The target is a DUF3572 family protein from an unclassified Methylobacterium, possibly a single domain of it.

Target sequence: MNRKSLQDDGSTRATAADHNLAVDVLGWMVADEDRLFPFLNATGLSPEDVRASLSDPAFLVGVLDHVMGDEPVLLACAQGLDIKPERIAAAWRRLSPQQSDEF

Starting nanobody (VHH), numbered sequentially along the chain: DVQLVESGGGLVQAGGSLGLSCAASGTTFSILYVGWYRQAPGKQREMVATSWDEDILRYADSAKGRFTISRDNAKNTVYLQMNSLKPEDTAVYYCNYVLEDPDEGIESYWGQGTQVTVSS

Predicted complex (target, then binder):
């Protein structure tokens, strides 16, 4: 069934690898102010919130939500992390608490 | 006001090792994140290794098990130890510092890059 995702890692459950990928996406975003500031503006978060939220799953889902909402950003991020964009999408689906019910 | 100086690049045979360093000078208020990126000809710059607050270290899949990032906050220097080098590691390596500035917010700084060439 298509709910098993695009087969990036073949799992439907979030893993430590998904969390770590979200951290890498955040790292890519903070390295470029042109990517970071639209994210902060869209979410209302302050720069100080970025440091405090590295271990916060809800913050990291929000980072992935932002990237997933803009295909050019998603593709650029995948290139910057040297991964397939499907791997980001799969992590986003597994980490999002509402994704499995509304897919 | 912040200057980054990378060093340690060069030519090495496959299987060899290189150590890169990146020293930041100037006013560095609070370091949020430091990292190493690389750019091979015809490719976009890609993440290699990153460090958040010394406790959170991340590596690209291509670097895991071979590369080690470390930092010396007292010297404002970040290091990348690269072992078991492969020709596909050939690239210009850039260091990146992201700082929290009281007046300017978050600012990202990049070094000028150091060439690493791995021959077969």
């Amino acid at each position: 069934m298509n709910r098993k995702s695009l087969q990036d890692d073949g799992s439907t459950r979030a893993t430590a690898a998904d969390h770590n990928l979200a951290v890498d996406v955040l790292g890519w975003m903070v390295a470029d102010e042109d990517r970071l500031f639209p994210f902060l503006n869209a979410t209302g978060l302050s720069p100080e919130d970025v440091r405090a939220s590295l271990s916060d799953p809800a913050f990291l889902v929000g980072v992935l939500d932002h990237v997933m909402g803009d295909e050019p950003v998603l593709l650029a991020c995948a290139q910057g992390l040297d991964i397939k964009p499907e791997r980001i999408a799969a992590a986003w689906r597994r980490l999002s608490p509402q994704q499995s019910d509304e897919f | 006001d912040v200057q980054l100086v990378e060093s340690g690049g060069g030519l090495v045979q496959a299987g060899g090792s290189l150590g890169l360093s990146c020293a930041a000078s100037g006013t560095t208020f609070s370091i949020l994140y430091v990292g190493w990126y690389r750019q091979a000809p015809g490719k976009q710059r890609e993440m290699v290794a990153t460090s958040w607050d010394e406790d959170i270290l991340r590596y690209a899949d291509s670097a895991k098990g071979r590369f080690t990032i470390s930092r010396d906050n007292a010297k404002n220097t970040v290091y990348l130890q690269m072992n078991s080098l492969k020709p596909e590691d050939t690239a210009v390596y850039y260091c990146n510092y992201v700082l929290e500035d009281p007046d300017e917010g978050i600012e990202s700084y990049w070094g000028q890059g150091t060439q690493v060439t791995v021959s077969s």

All structures and binding effects described here are computed, and experiments would be needed to confirm them.

The first variant is S30Q/D53Y/S108Y. In the starting binder, Ser30 (CDR1) hydrogen-bonds to target Arg51, Asp53 (CDR2) forms a salt bridge with it, and Ser108 (CDR3) hydrogen-bonds to the target backbone at Ala31. The result is a large predicted loss, with no reliable binding pose. Removing the charge pair may contribute, as may putting a bulky ring so near the target backbone.

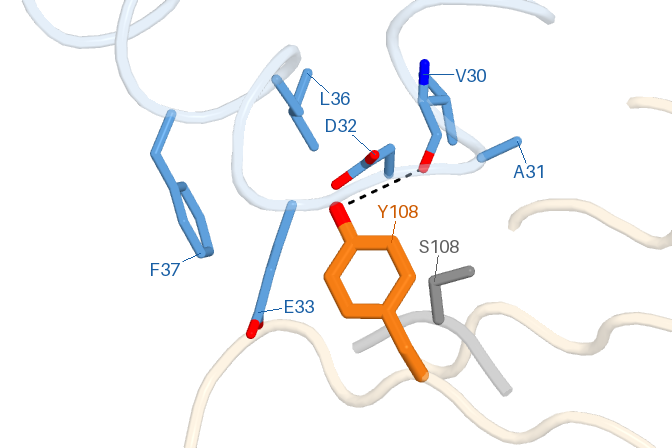
S108Y near target Ala31 and Glu33, with the old side chain gray, the new one orange and target residues blue. In every panel, a dashed line is a polar contact in that particular model; a bond that most other predictions lack is treated as absent in the text.

L32E/Y33I/R58L alters Leu32 (CDR1), which lies against target Arg51, Tyr33 (CDR1), which covers target Gly27 and Val30, and Arg58 (CDR2), which pairs with target Asp24. It scores far below the starting design and cannot be placed with confidence. Leucine has no charge to offer Asp24, one plausible cause.

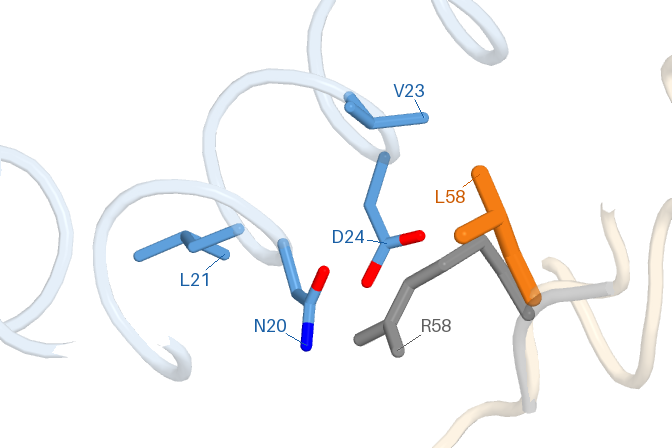
R58L, overlaid on the earlier pose, near target Asn20 and Asp24.

I31K/R58L/E100D changes Arg58 along with two partners of target Arg51: Ile31 (CDR1), bonded through its backbone, and Glu100 (CDR3), held by a salt bridge. The predicted effect is strongly negative, and the pose is uncertain. Besides losing the Asp24 pairing, this variant brings a lysine near Arg51, where it could be repelled.

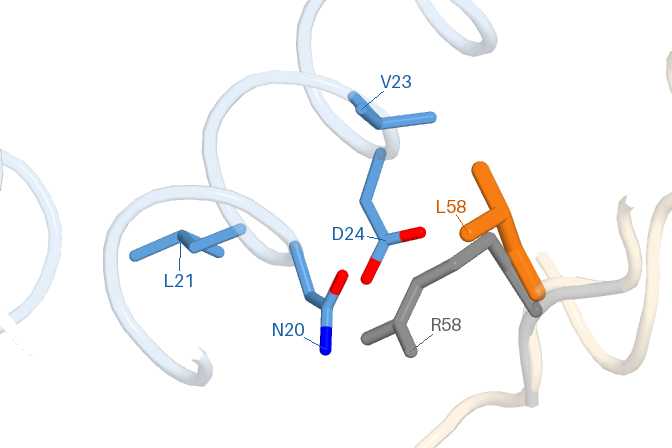
R58L, overlaid on the earlier pose, near target Val23 and Asp24.

L32F/Y33T/D53L replaces the binder's Leu32 and Asp53, both at target Arg51, and Tyr33, over target Gly27 and Val30. By the model, it is much less likely to bind, and no dependable complex emerges. Leu53 cannot form a salt bridge, and threonine may be too short to cover the nonpolar patch.

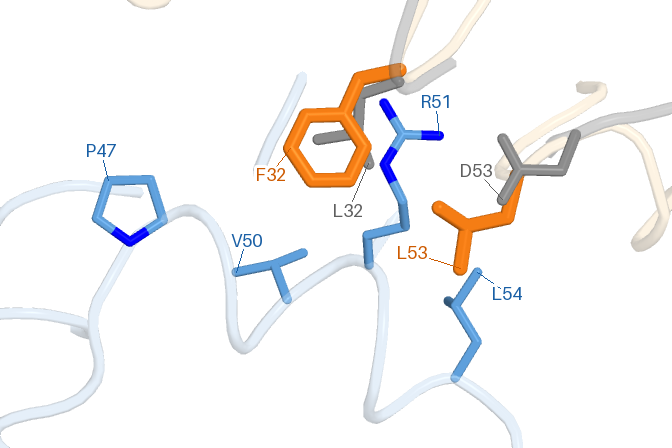
L32F and D53L, overlaid on the earlier pose, near target Val50, Arg51 and Leu54.

Y33L/E100I/E107K changes Tyr33 over target Gly27 and Val30, Glu100 at target Arg51, and Glu107 (CDR3), which only grazes target Glu33. It brings a large predicted gain and becomes the current lead. Leu33 keeps the tyrosine's contacts, Ile100 rests against Arg51, and Lys107 forms a salt bridge with Glu33. Binder Leu32 also reaches Val30, while framework Gln44 loses its hydrogen bond to target Gln79. Turning a like-charged pair into an attractive one probably helps, although no mutation is tested alone.

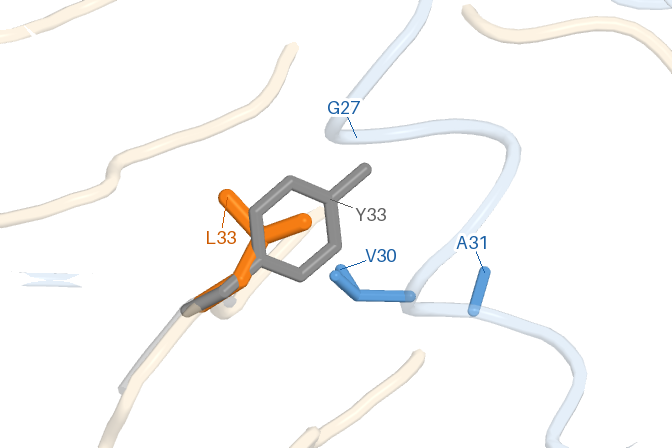
Y33L near target Gly27, Val30 and Ala31.

On this new background, L32M/L33P/K107R replaces Leu32, touching target Val30, Val50 and Arg51, Leu33, touching Gly27 and Val30, and Lys107, paired with Glu33. It is predicted to diminish binding. Arg107 preserves the salt bridge, but Met32 retains only Arg51 and Pro33 only Val30. Thinner nonpolar coverage is the likely cost.

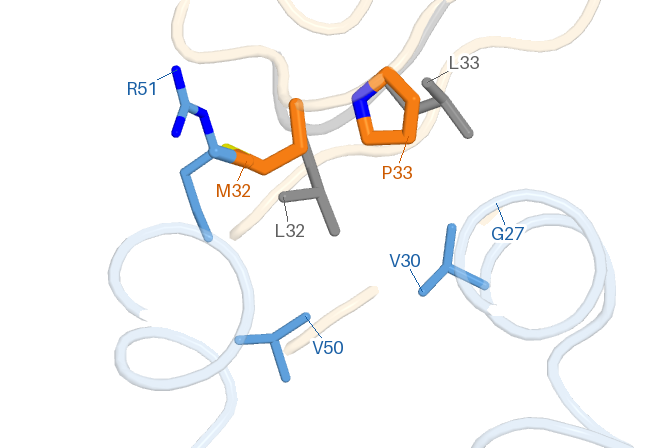
L32M and L33P near target Gly27, Val30, Val50 and Arg51.

V98L/I100A/I106V resizes three CDR3 residues: Val98 on target Val30, Ile100 on Arg51, and Ile106 on Leu36, Pro47 and Val50. The variant falls far below the current lead, without a trustworthy pose. Shortening both isoleucines may leave gaps, while Leu98 may crowd Val30.

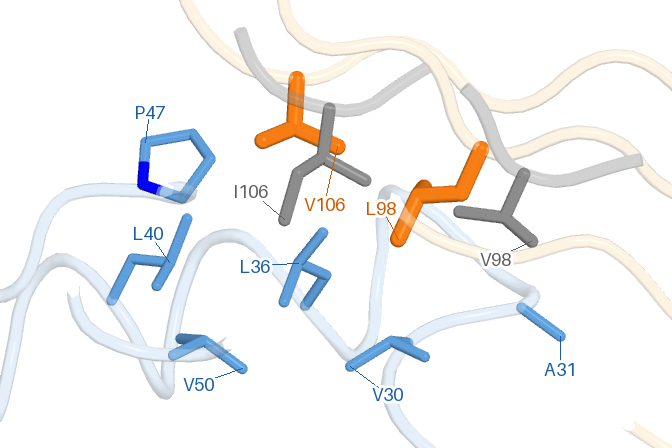
I106V and V98L near target Val30, Leu36 and Pro47.

W52V/I106D/S108A involves Trp52 (CDR2), which spans target Val23, Leu26, Gly27 and Leu54, as well as Ile106 at Leu36 and Pro47, and Ser108 at Ala31. A large predicted loss follows, and the binder's position is unresolved. Valine offers far less surface than tryptophan, aspartate suits a nonpolar patch poorly, and alanine lacks the hydroxyl, so any could be responsible.

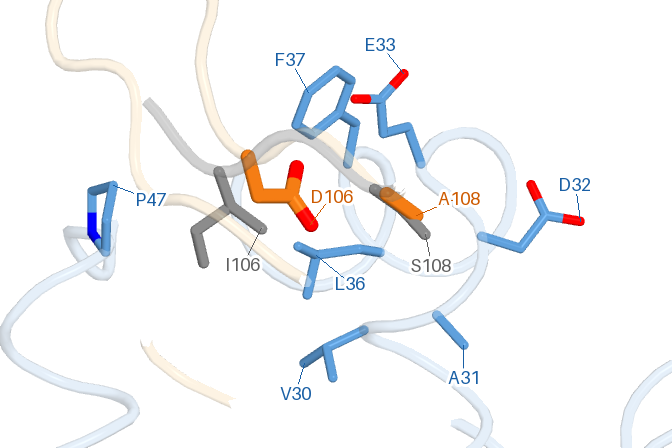
I106D and S108A, overlaid on the earlier pose, near target Ala31, Leu36 and Pro47.

In F29G/E54D/V98A, the binder's Phe29 (CDR1) and Glu54 (CDR2) start without persistent target contacts, and Val98 sits on target Val30. The variant is predicted to boost binding and becomes the current lead. Gly29 stays clear of the target, while Asp54 and Ala98 only brush target Leu54 and Val30, respectively. Elsewhere, binder Asn96 now meets Ala31, and Ile100 reaches Pro47. A smaller residue at 98 may let CDR3 settle closer, but the contacts do not establish the cause.

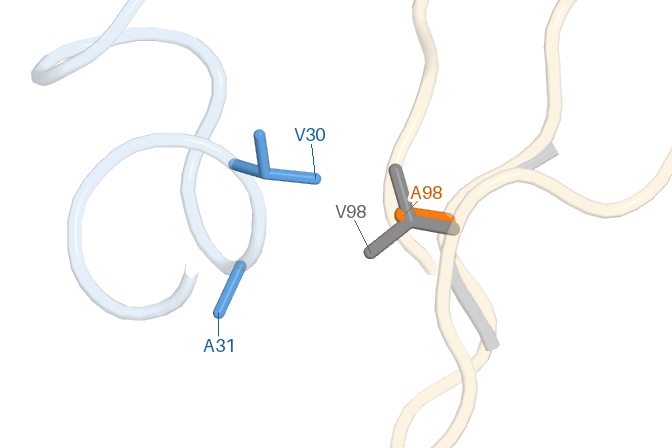
V98A near target Val30 and Ala31.

D54E/I100N/I106N reverts Asp54, at the edge of target Leu54, and replaces Ile100, on target Pro47, Glu48 and Arg51, and Ile106, on Leu36 and Pro47. The predicted effect is strongly negative. Glu54 loses contact, Asn100 keeps only Pro47, and Asn106 lies against Leu36, Phe37 and Leu40. Binder Leu32 picks up Pro47 and Val50, but Ser30 and Asp53 lose their bonds to Arg51. Polar amides probably match this largely hydrophobic surface poorly.

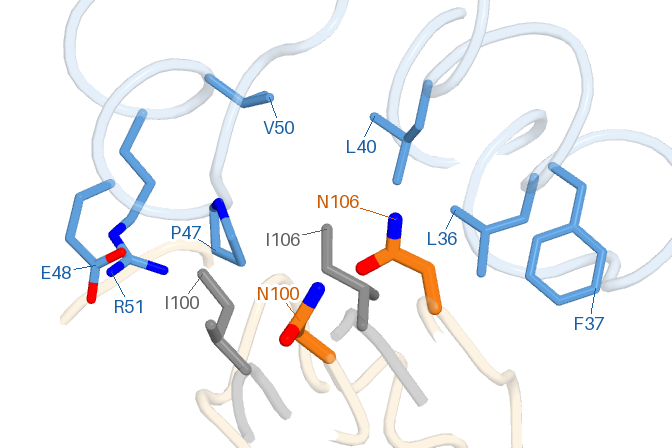
I106N and I100N near target Leu36, Pro47 and Arg51.

D54P/I106V/S108K again changes Asp54 near target Leu54 and Ile106 on Leu36 and Pro47, together with Ser108, which hydrogen-bonds to target Ala31 and Glu33. It scores far below the current lead. Val106 keeps its partners, but Pro54 makes no lasting contact, and Lys108 holds Ala31 while losing Glu33. The salt bridge from binder Asp53 to Arg51 also disappears, perhaps because the adjacent proline reshapes CDR2.

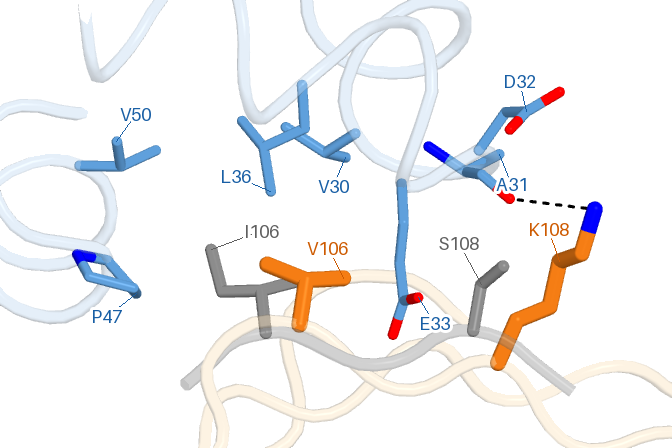
S108K and I106V near target Ala31, Glu33, Leu36 and Pro47.

L32V/R58Y/I100T substitutes Leu32 and Ile100, which both touch target Arg51, and Arg58, which runs along target Asn20 and Val23 and pairs with Asp24. The model finds it much less likely to bind and gives no convincing pose. Tyrosine cannot replace the arginine's charge, and the two shorter side chains may loosen the packing.

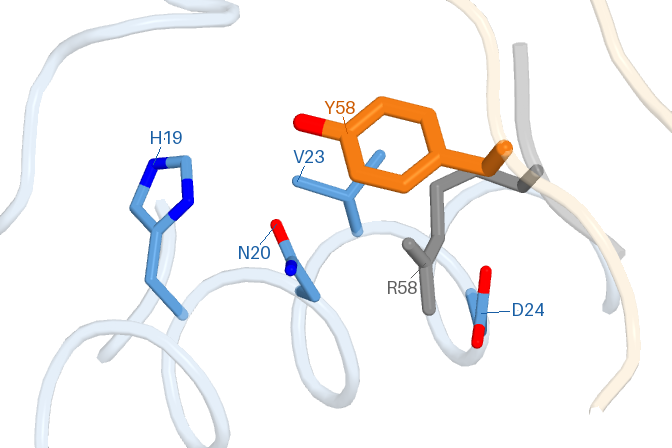
R58Y near target Asn20, Val23 and Asp24.

W52H/A98Y/I100R changes Trp52 on the target patch from Val23 to Val30, Ala98 beside Val30, and Ile100 against Arg51. The predicted loss is large, and the complex is poorly defined. Reduced nonpolar surface at 52, crowding at 98 and repulsion between Arg100 and target Arg51 are all plausible.

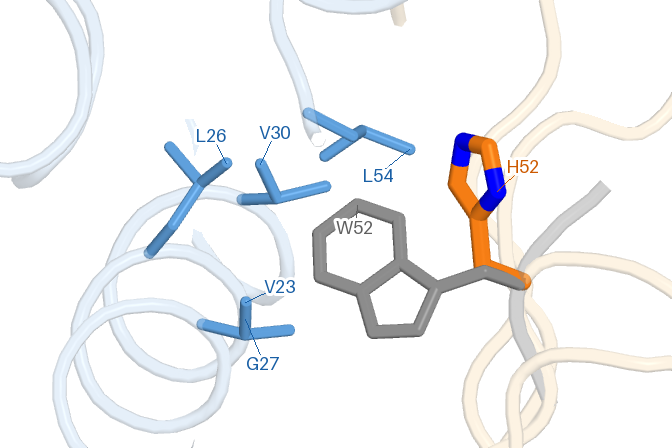
W52H, overlaid on the earlier pose, near target Val23, Leu26, Gly27 and Leu54.

L32W/W52Y/S108T replaces Leu32 on target Val30 and Arg51, Trp52 on its nonpolar patch, and Ser108 at Ala31 and Glu33. It is predicted to diminish binding sharply. Trp32 touches Val30 and Val50 but leaves Arg51. Tyr52 gains a hydrogen bond to the Val23 backbone yet loses Leu26 and Val30, and Thr108 gives up Ala31. Even chemically similar replacements appear to disturb the fit.

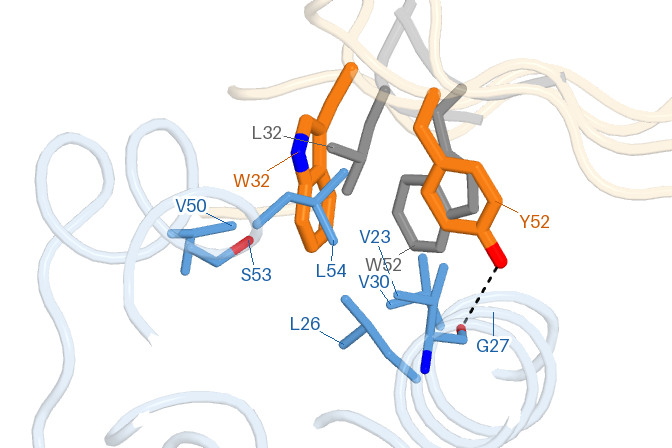
W52Y and L32W near target Val23, Leu26, Val30 and Val50.

S30Y/I31L/N96Y alters Ser30 and Ile31, both hydrogen-bonded to target Arg51, and Asn96 (CDR3), which touches target Ala31. The predicted effect is negative. Tyr96 still meets Ala31, whereas Tyr30 merely leans on Arg51 and Leu31 scarcely reaches it. The lost hydrogen bonds are the likeliest explanation.

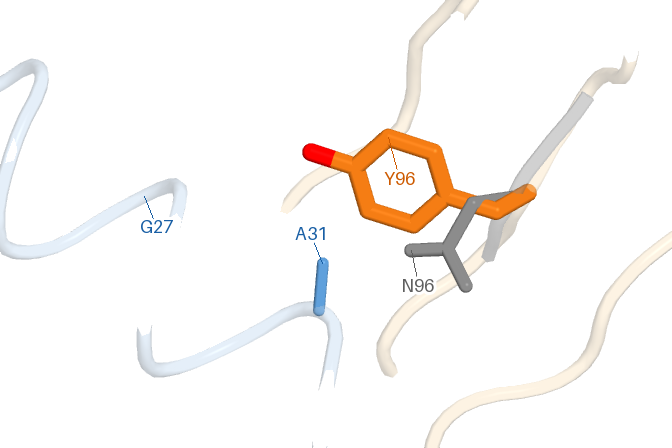
N96Y near target Gly27 and Ala31.

R58T/I106M/S108R exchanges Arg58 at target Asp24, Ile106 at Leu36 and Pro47, and Ser108 at Ala31 and Glu33. This combination scores far below the current lead and yields no credible pose. Threonine forfeits the salt bridge, and arginine may be too large for the serine's site despite the nearby acid.

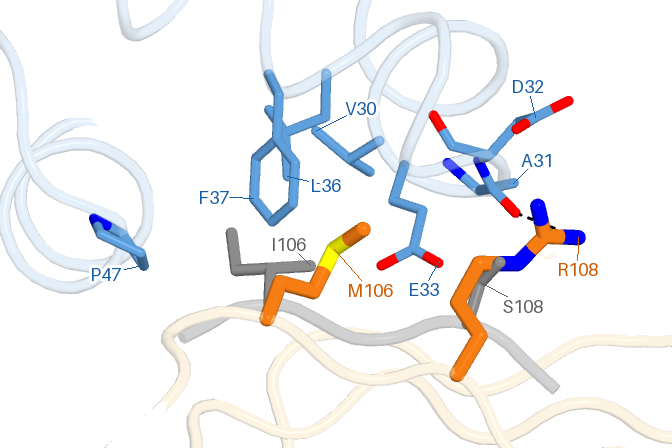
I106M and S108R near target Ala31, Glu33, Leu36 and Pro47.

L32F/W52Y/R58F puts different aromatic rings in place of Leu32 on target Val30 and Arg51, Trp52 between target Val23 and Leu54, and Arg58 at Asp24. The outcome is a large predicted loss, with the pose undetermined. Phe58 leaves Asp24 without its charge partner, and Tyr52 probably covers less of the patch.

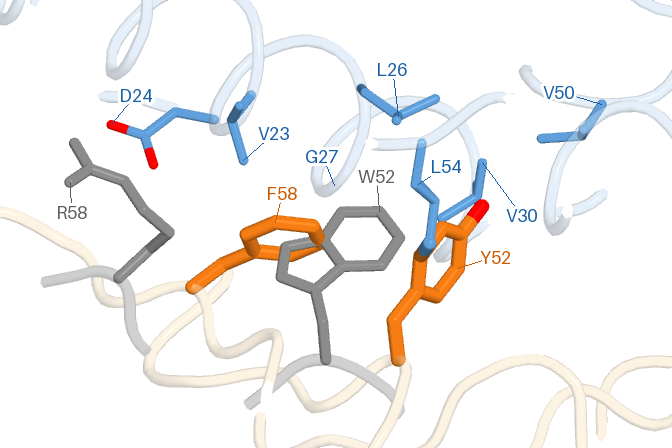
W52Y and R58F near target Val23, Asp24, Leu26 and Leu54.

The best design overall carries F29G/Y33L/E54D/V98A/E100I/E107K. It has a confidently modelled interface and is predicted to bind far better than the starting nanobody.

Final sequence: DVQLVESGGGLVQAGGSLGLSCAASGTTGSILLVGWYRQAPGKQREMVATSWDDDILRYADSAKGRFTISRDNAKNTVYLQMNSLKPEDTAVYYCNYALIDPDEGIKSYWGQGTQVTVSS

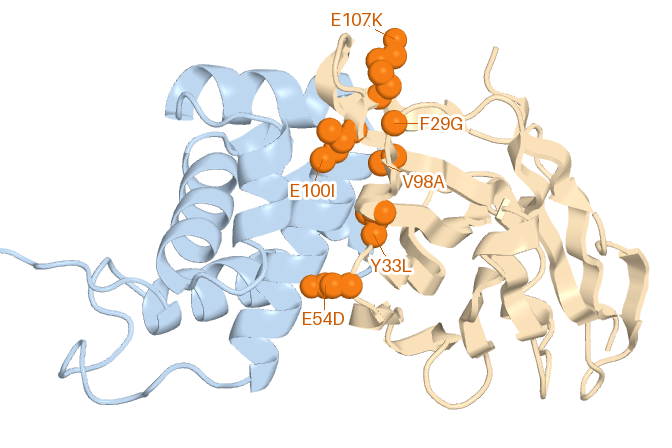
The final complex, with the target pale blue, the binder pale orange and side chains that differ from the start as orange spheres.

The predictions favor a binder that covers this target's nonpolar surface and meets the charges around it, though mutations were always made in groups, so individual preferences are inferred. Nonpolar coverage comes from Trp52 over target Val23, Leu26, Gly27, Val30 and Leu54, leucines at 32 and 33 around Val30, and isoleucines at 100 and 106 around Pro47. Arg58 pairs with target Asp24, while Ser30, the Ile31 backbone and Asp53 hold target Arg51. Small residues are favored at 98 and 108, with Ser108 bonding to target Ala31 and Glu33. Lysine at 107 may also help near Glu33, although its salt bridge is not among the final model's contacts. Framework Met47, against target Asp24, Gly80 and Leu81, and Trp110, at Ala31, contribute contacts but were never varied.

The predictions argue against removing the charge at 53 or 58, shrinking Trp52, enlarging the side chain at 98 or 108, and putting shorter or polar residues at 100 and 106.